Target, a fungal RRM domain-containing protein (Basidiomycota): MPDKYQPPNKILFIQNLPENAGKDALEVLFKQYPNLVEVRTIPGRSNTTFVEYVDATSSGVAKDALHNYKFDGKHKIKVTFAKQ

Starting nanobody, numbered sequentially: QVQLVESGGGSVQAGGSLRLSCAASGQGRPIFNYGWFRQAPGKEREGVAALNLVTRSTYYADSVKGRFTVSLDNAKNTVYLQMNSLKPEDTALYYCAAGRNFNVELLSPEDVDYWGQGTQVTVSA

Predicted structure:
Amino acid sequence: MPDKYQPPNKILFIQNLPENAGKDALEVLFKQYPNLVEVRTIPGRSNTTFVEYVDATSSGVAKDALHNYKFDGKHKIKVTFAKQ
Amino acid sequence: QVQLVESGGGSVQAGGSLRLSCAASGQGRPIFNYGWFRQAPGKEREGVAALNLVTRSTYYADSVKGRFTVSLDNAKNTVYLQMNSLKPEDTALYYCAAGRNFNVELLSPEDVDYWGQGTQVTVSA
Repeated sequence: MPDKYQPPNKILFIQNLPENAGKDALEVLFKQYPNLVEVRTIPGRSNTTFVEYVDATSSGVAKDALHNYKFDGKHKIKVTFAKQ
Repeated sequence: QVQLVESGGGSVQAGGSLRLSCAASGQGRPIFNYGWFRQAPGKEREGVAALNLVTRSTYYADSVKGRFTVSLDNAKNTVYLQMNSLKPEDTALYYCAAGRNFNVELLSPEDVDYWGQGTQVTVSA
């Protein structure tokens, strides 16, 4: 089924991360796309994180590049705009 | 485009150590894996070590396991290969590699999106 539509947002919601994904590794991954502001991990929820860019155009570039790539040959990273 | 620039190669006596560096820059396809490959004269290019950014898993060829260590400096966007207890058989041109999908067990060159130009390592008896 298609994911629920969310309008463009400077903040991304990242899902399907392995439990041991750390903030530092995620910063390296998302720094590959311009204008990264912050990676915000959620205490107690290691499989999700929020990632903020300067604006929705910048976050959209990262989303389009990263969404649905297999990071371990098996599981796909899910990258969506965060809910307002 | 992503650019990979190796440094740290050179000549060393057997039993010595070298640390190779690979600085990554530019923009391109997403990178989930970094790796090191080598090619000795008259031999095919072979995988040496790899690191997955998301799972934090590392992988090593049997011939280097316990002697070589791959690591990443997040702040410098630089991948290292620490090579200890070097042998003459380690003599090769060493290449940095990056890509979206490395086959975890094979370190396959077919899955590499970006290659460096290589840095020479020579180990004398």

All structures here are modeled, so read every effect on binding as a prediction and not a measurement.

## Mutant 1

What does G28F/R29P do to the starting nanobody?

Prediction: It is inferior by the score. Both original CDR1 residues only graze target Tyr33, yet the mutant cannot be placed reliably. Exchanging flexible glycine for a bulky ring and adding rigid proline may distort the loop.

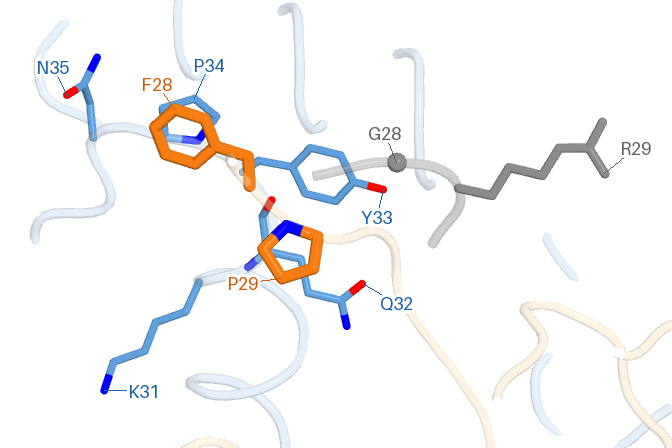
G28F/R29P is overlaid on the earlier pose near target Gln32 and Tyr33, with old side chains gray, new ones orange and target residues blue. Here and below, any dashes link polar atoms that lie close in one sampled model; a bond that most other predictions lack is treated as absent in the text.

## Mutant 2

How does R100P, in CDR3, compare with the start?

Prediction: It is predicted to strengthen binding and becomes the current lead. Proline gives up arginine's hydrogen bond to target Tyr69 but still rests against it, while binder Arg29 now bonds to that tyrosine. A stiffer loop may account for the gain.

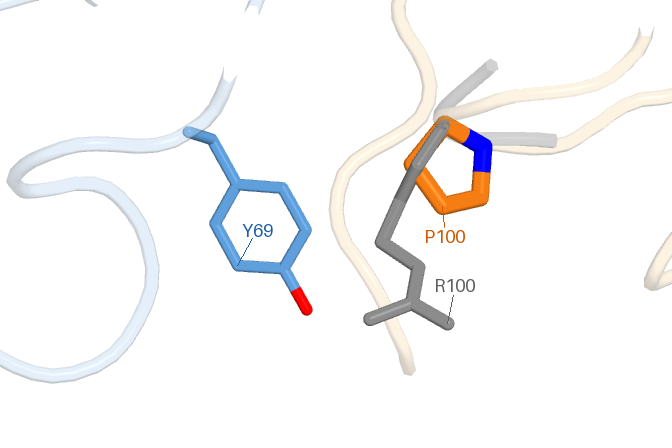
R100P is shown beside target Tyr69.

## Mutant 3

What happens when P30L/F32M/R56Q is added?

Prediction: Predicted affinity falls sharply. Binder Leu30 adds contact with target Tyr33, but Met32 lacks phenylalanine's reach to target Leu66, and position 56 stays peripheral. Nearby CDR1 residues lose contacts with target Pro34, Gln32 and Tyr69, suggesting an unsettled loop.

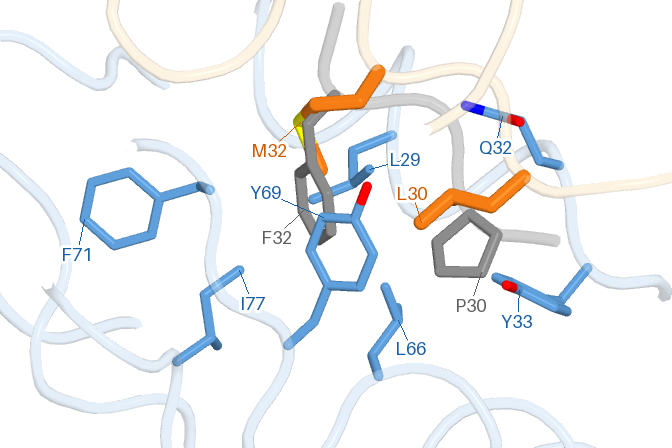
P30L/F32M is shown near target Tyr33, Leu66, Tyr69 and Phe71.

## Mutant 4

How does F32A/V54A fare?

Prediction: It is superior by the score and becomes the current lead. Binder Ala32 loses target Leu29 and Leu66, keeps Tyr69 and Phe71, and gains a backbone hydrogen bond to Tyr69. In CDR2, Ala54 trades target Pro18 for Asp72 while retaining Phe71. Smaller side chains may let the loops sit closer, though neither replacement is tested alone.

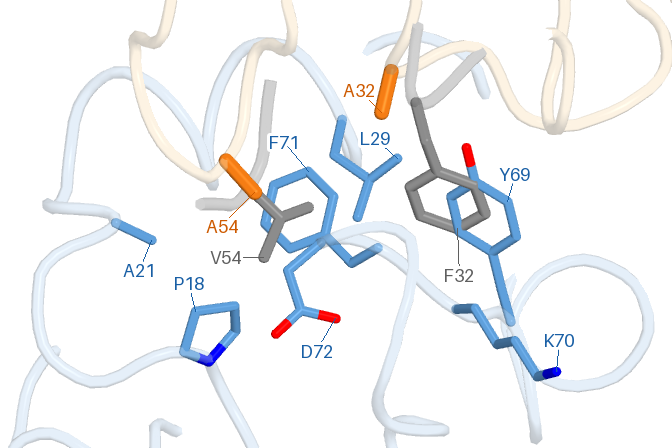
F32A/V54A is shown near target Tyr69, Phe71 and Asp72.

## Mutant 5

What is the effect of I31N/N52Y/A54Y?

Prediction: It is predicted to weaken binding greatly, and no dependable complex emerges. In the current lead, Ile31 bonds through its backbone to target Gln32, Asn52 bonds to the backbone of target Phe71, and Ala54 lies against Phe71 and Asp72. Two tyrosines could crowd this patch.

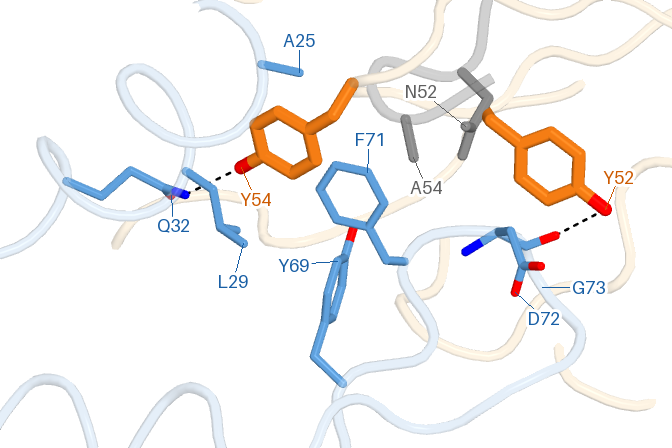
N52Y/A54Y is shown near target Phe71 and Asp72.

## Mutant 6

And A54Y on its own?

Prediction: Predicted affinity again drops steeply, with no reliable binding arrangement. This replacement is therefore enough to cause a large loss. The space by target Phe71 and Asp72 that accepts a methyl group probably cannot accommodate an aromatic ring.

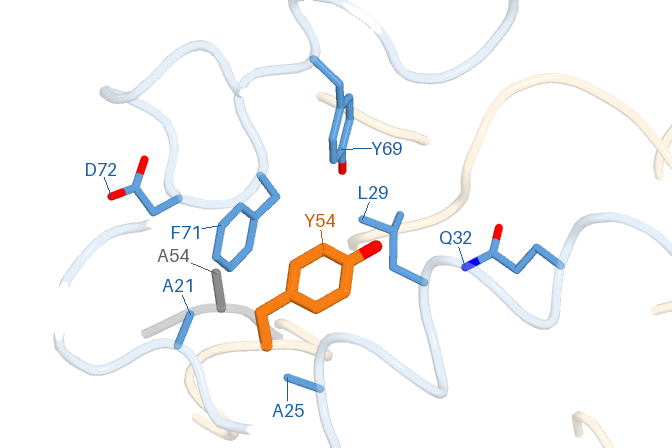
A54Y is shown near target Ala25, Phe71 and Asp72.

## Mutant 7

Where does P30L/G99Y rank?

Prediction: It is far inferior by the score, and its placement is uncertain. Binder Pro30 normally sits against target Leu66 and Tyr69, while Gly99 just brushes Tyr69. Losing proline's rigidity or adding bulk in CDR3 could each disturb this spot.

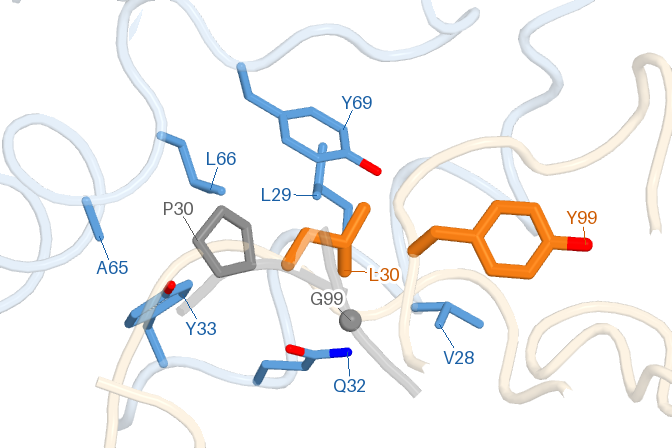
P30L/G99Y is shown near target Leu66 and Tyr69.

## Mutant 8

What follows from N103S, in CDR3?

Prediction: It is predicted to boost binding and becomes the current lead. Asparagine has no consistent partner, whereas the smaller serine fits against target Asp72, which may favor the accompanying shift in pose. Binder Asn101 also reaches Asp72, Pro30 gains target Leu29 and Ala54 moves to target Ala25, although Ala32 loses its firm contacts.

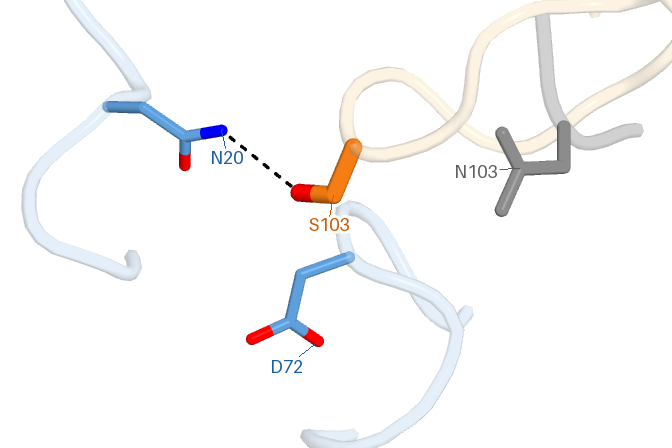
N103S is shown near target Asn20 and Asp72, with the old binder overlaid on the new pose.

## Mutant 9

How does P30R/I31V/L53V perform?

Prediction: It is predicted to diminish binding severely, leaving no trustworthy pose. Charged arginine seems ill suited to binder Pro30's largely nonpolar site at target Leu29, Leu66 and Tyr69. The valines shorten the binder residues at target Gln32 and Val28, but the three effects cannot be separated here.

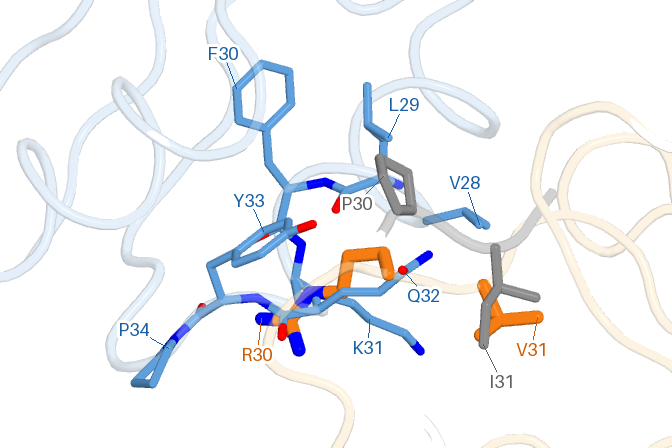
P30R/I31V is overlaid on the earlier pose near target Leu29 and Gln32.

## Mutant 10

What does A54W/N101Y bring?

Prediction: Predicted affinity falls a long way. Binder Trp54 trades alanine's contact with target Ala25 for a broad patch including Leu17, Leu26 and Phe71, and Tyr101 moves from target Asp72 to Phe71. The pose shifts, pulling binder Pro30 from target Leu29 and Ser103 from Asp72. Added bulk may cost more than its new contacts return.

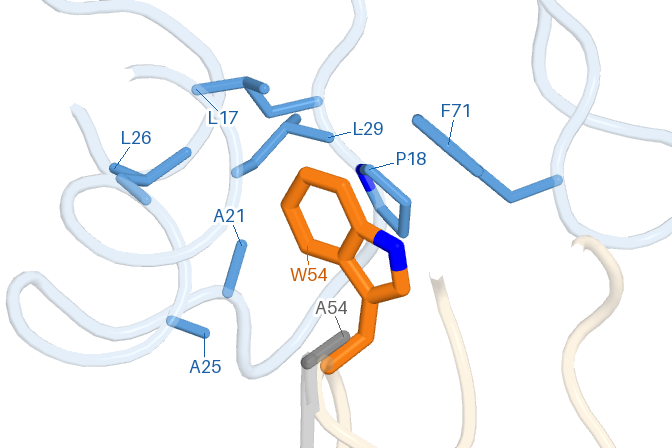
A54W is shown near target Leu17, Leu26 and Phe71, with the old binder overlaid on the new pose.

## Mutant 11

What does S103I change?

Prediction: It is inferior by the score. Isoleucine does not keep serine's contact with target Asp72, and binder Asn101 loses that partner too as the pose moves. A branched hydrocarbon is plausibly a poorer neighbor for a carboxylate than a small hydroxyl group.

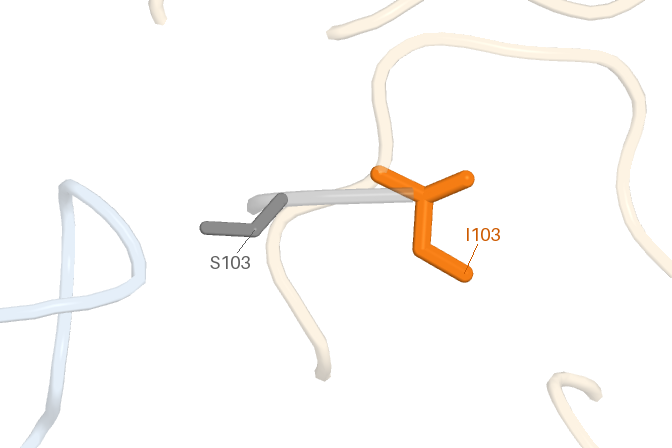
S103I is shown with the old binder overlaid on the new pose and no target residue close enough to draw.

## Mutant 12

How does L53F affect the current lead?

Prediction: It is predicted to weaken binding drastically, with no convincing complex. Binder Leu53 rests on Val28 in a target helix. Phenylalanine is also hydrophobic, so its larger, flat shape is the likelier problem.

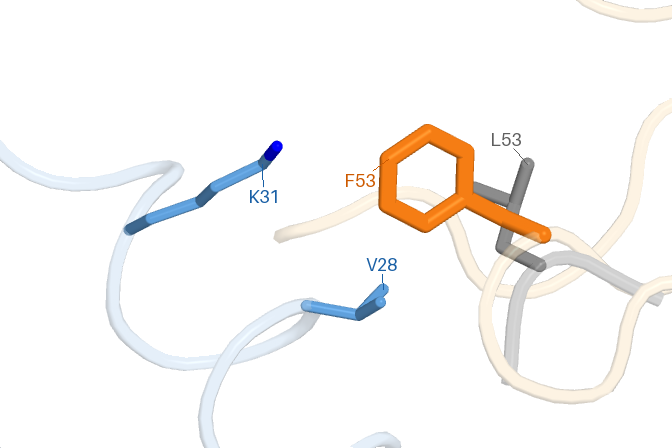
L53F is overlaid on the earlier pose near target Val28 and Lys31.

## Mutant 13

What is the outcome of P30S/A32I/S103F?

Prediction: It is much inferior by the score and yields no dependable pose. The mutant removes proline from target Leu29, Leu66 and Tyr69, enlarges a residue that skims Tyr69, and replaces the serine at target Asp72 with a nonpolar ring. Any of these could contribute.

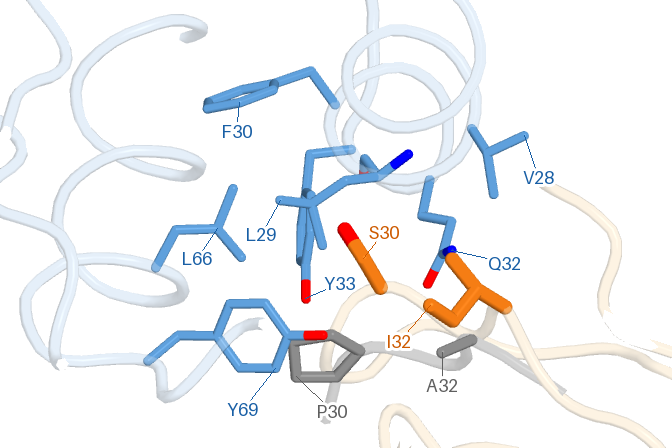
P30S/A32I is overlaid on the earlier pose near target Leu29, Leu66 and Tyr69.

## Mutant 14

How does L53V behave alone?

Prediction: Predicted affinity plunges, and the binder has no reliable placement. Valine may be too short to cover target Val28. With phenylalanine also losing, the site appears to favor leucine's particular length and shape.

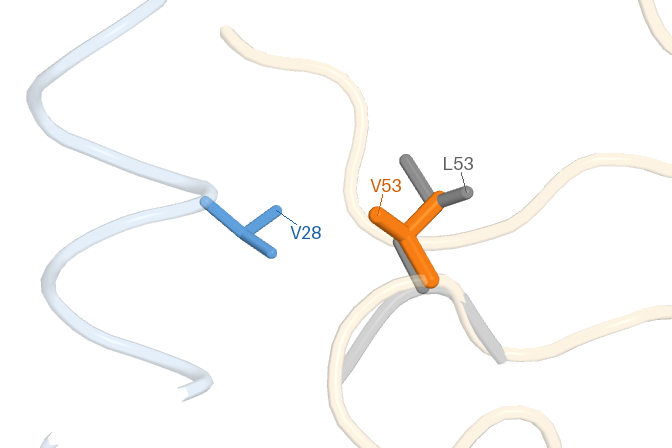
L53V is overlaid on the earlier pose beside target Val28.

## Mutant 15

What about P30S by itself?

Prediction: It is predicted to diminish binding greatly, again without a credible pose. Serine supplies neither proline's backbone constraint nor its nonpolar surface for target Leu29, Leu66 and Tyr69. A need for that compact ring would also fit the losses in mutants carrying leucine or arginine here.

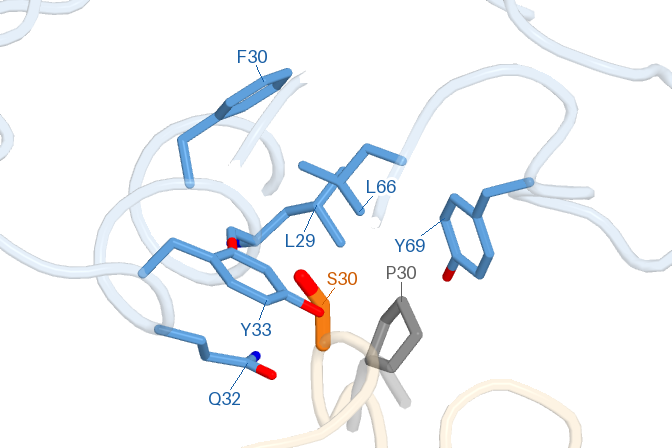
P30S is overlaid on the earlier pose near target Leu29, Leu66 and Tyr69.

## Mutant 16

How does R29K/P100E/N101P compare?

Prediction: It is far inferior by the score. Binder Lys29 stays as marginal as arginine, Glu100 loses proline's backbone hydrogen bond to target Tyr69, and Pro101 keeps target Asp72 while adding Gly73. The pose shifts and binder Phe102 leaves target Val28. Moving the proline may reshape CDR3 unfavorably.

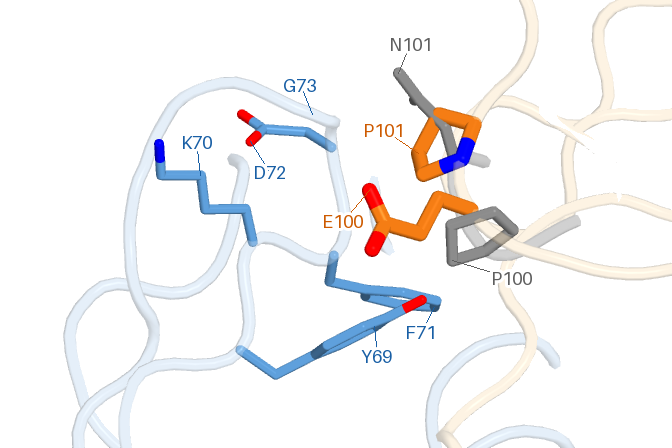
P100E/N101P is shown near target Tyr69, Asp72 and Gly73.

## Mutant 17

What results from I31A/P100I/S103D?

Prediction: It is predicted to weaken binding considerably, and no reliable complex forms. Binder Ile31 and Pro100 normally make backbone hydrogen bonds to target Gln32 and Tyr69, which altered loop shapes could disrupt. Binder Asp103 might also repel target Asp72.

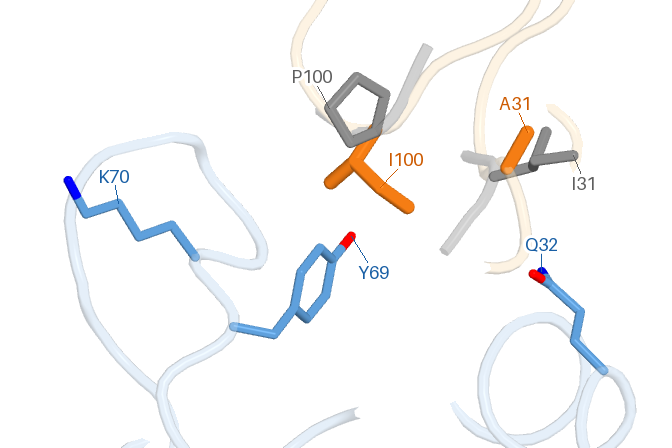
I31A/P100I is overlaid on the earlier pose near target Gln32 and Tyr69.

## Mutant 18

What does Q27Y/I31V/F102R do?

Prediction: Predicted affinity rises, making this the current lead. Binder Tyr27 extends glutamine's contact with target Pro34 to Tyr33 and Val61, and Val31 preserves the backbone bond to target Gln32. Arg102 gives up phenylalanine's contacts with target Val28 and Phe71. In the shifted pose, binder Ala32 regains target Tyr69 and Phe71, and Pro30 takes over from Pro100 in bonding to Tyr69. The aromatic packing may help, but no replacement is isolated.

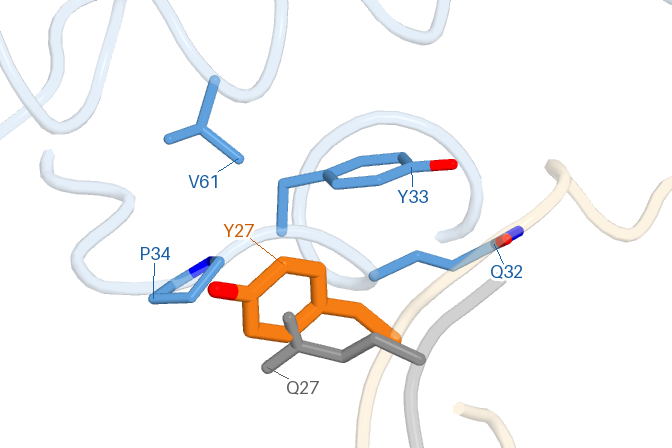
Q27Y is shown near target Tyr33, Pro34 and Val61.

## What the target wants

Mutant 18 is the best overall, far superior to the start by the score, with a confidently modeled interface. It carries Q27Y/I31V/F32A/V54A/R100P/F102R/N103S.

Final sequence: QVQLVESGGGSVQAGGSLRLSCAASGYGRPVANYGWFRQAPGKEREGVAALNLATRSTYYADSVKGRFTVSLDNAKNTVYLQMNSLKPEDTALYYCAAGPNRSVELLSPEDVDYWGQGTQVTVSA

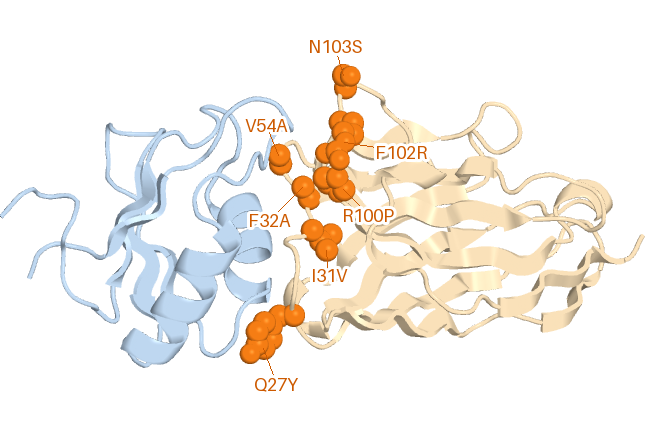
The final complex shows the target pale blue, the binder pale orange and side chains that differ from the start as orange spheres.

The predictions favor a close fit around target Tyr69, Phe71 and Val28. In CDR1, that means Pro30 against target Leu66 and Tyr69, a small Ala32 by Tyr69 and Phe71, and backbone hydrogen bonds from Gly28 and Val31 to target Tyr33 and Gln32. Binder Tyr27 suits the patch around target Pro34.

In CDR2, they favor Leu53 on target Val28 and a small residue at 54 beside Phe71 and Asp72, while framework Leu72 and Asn74 also cover Val28. In CDR3, Asn101 bonds to the backbone of target Phe71. Pro100 and Ser103 each help when introduced alone, though neither is a main contact in the final model.

The predictions argue against replacing binder Pro30, resizing Leu53, or placing aromatic rings at 54 or bulky hydrophobic residues at 103.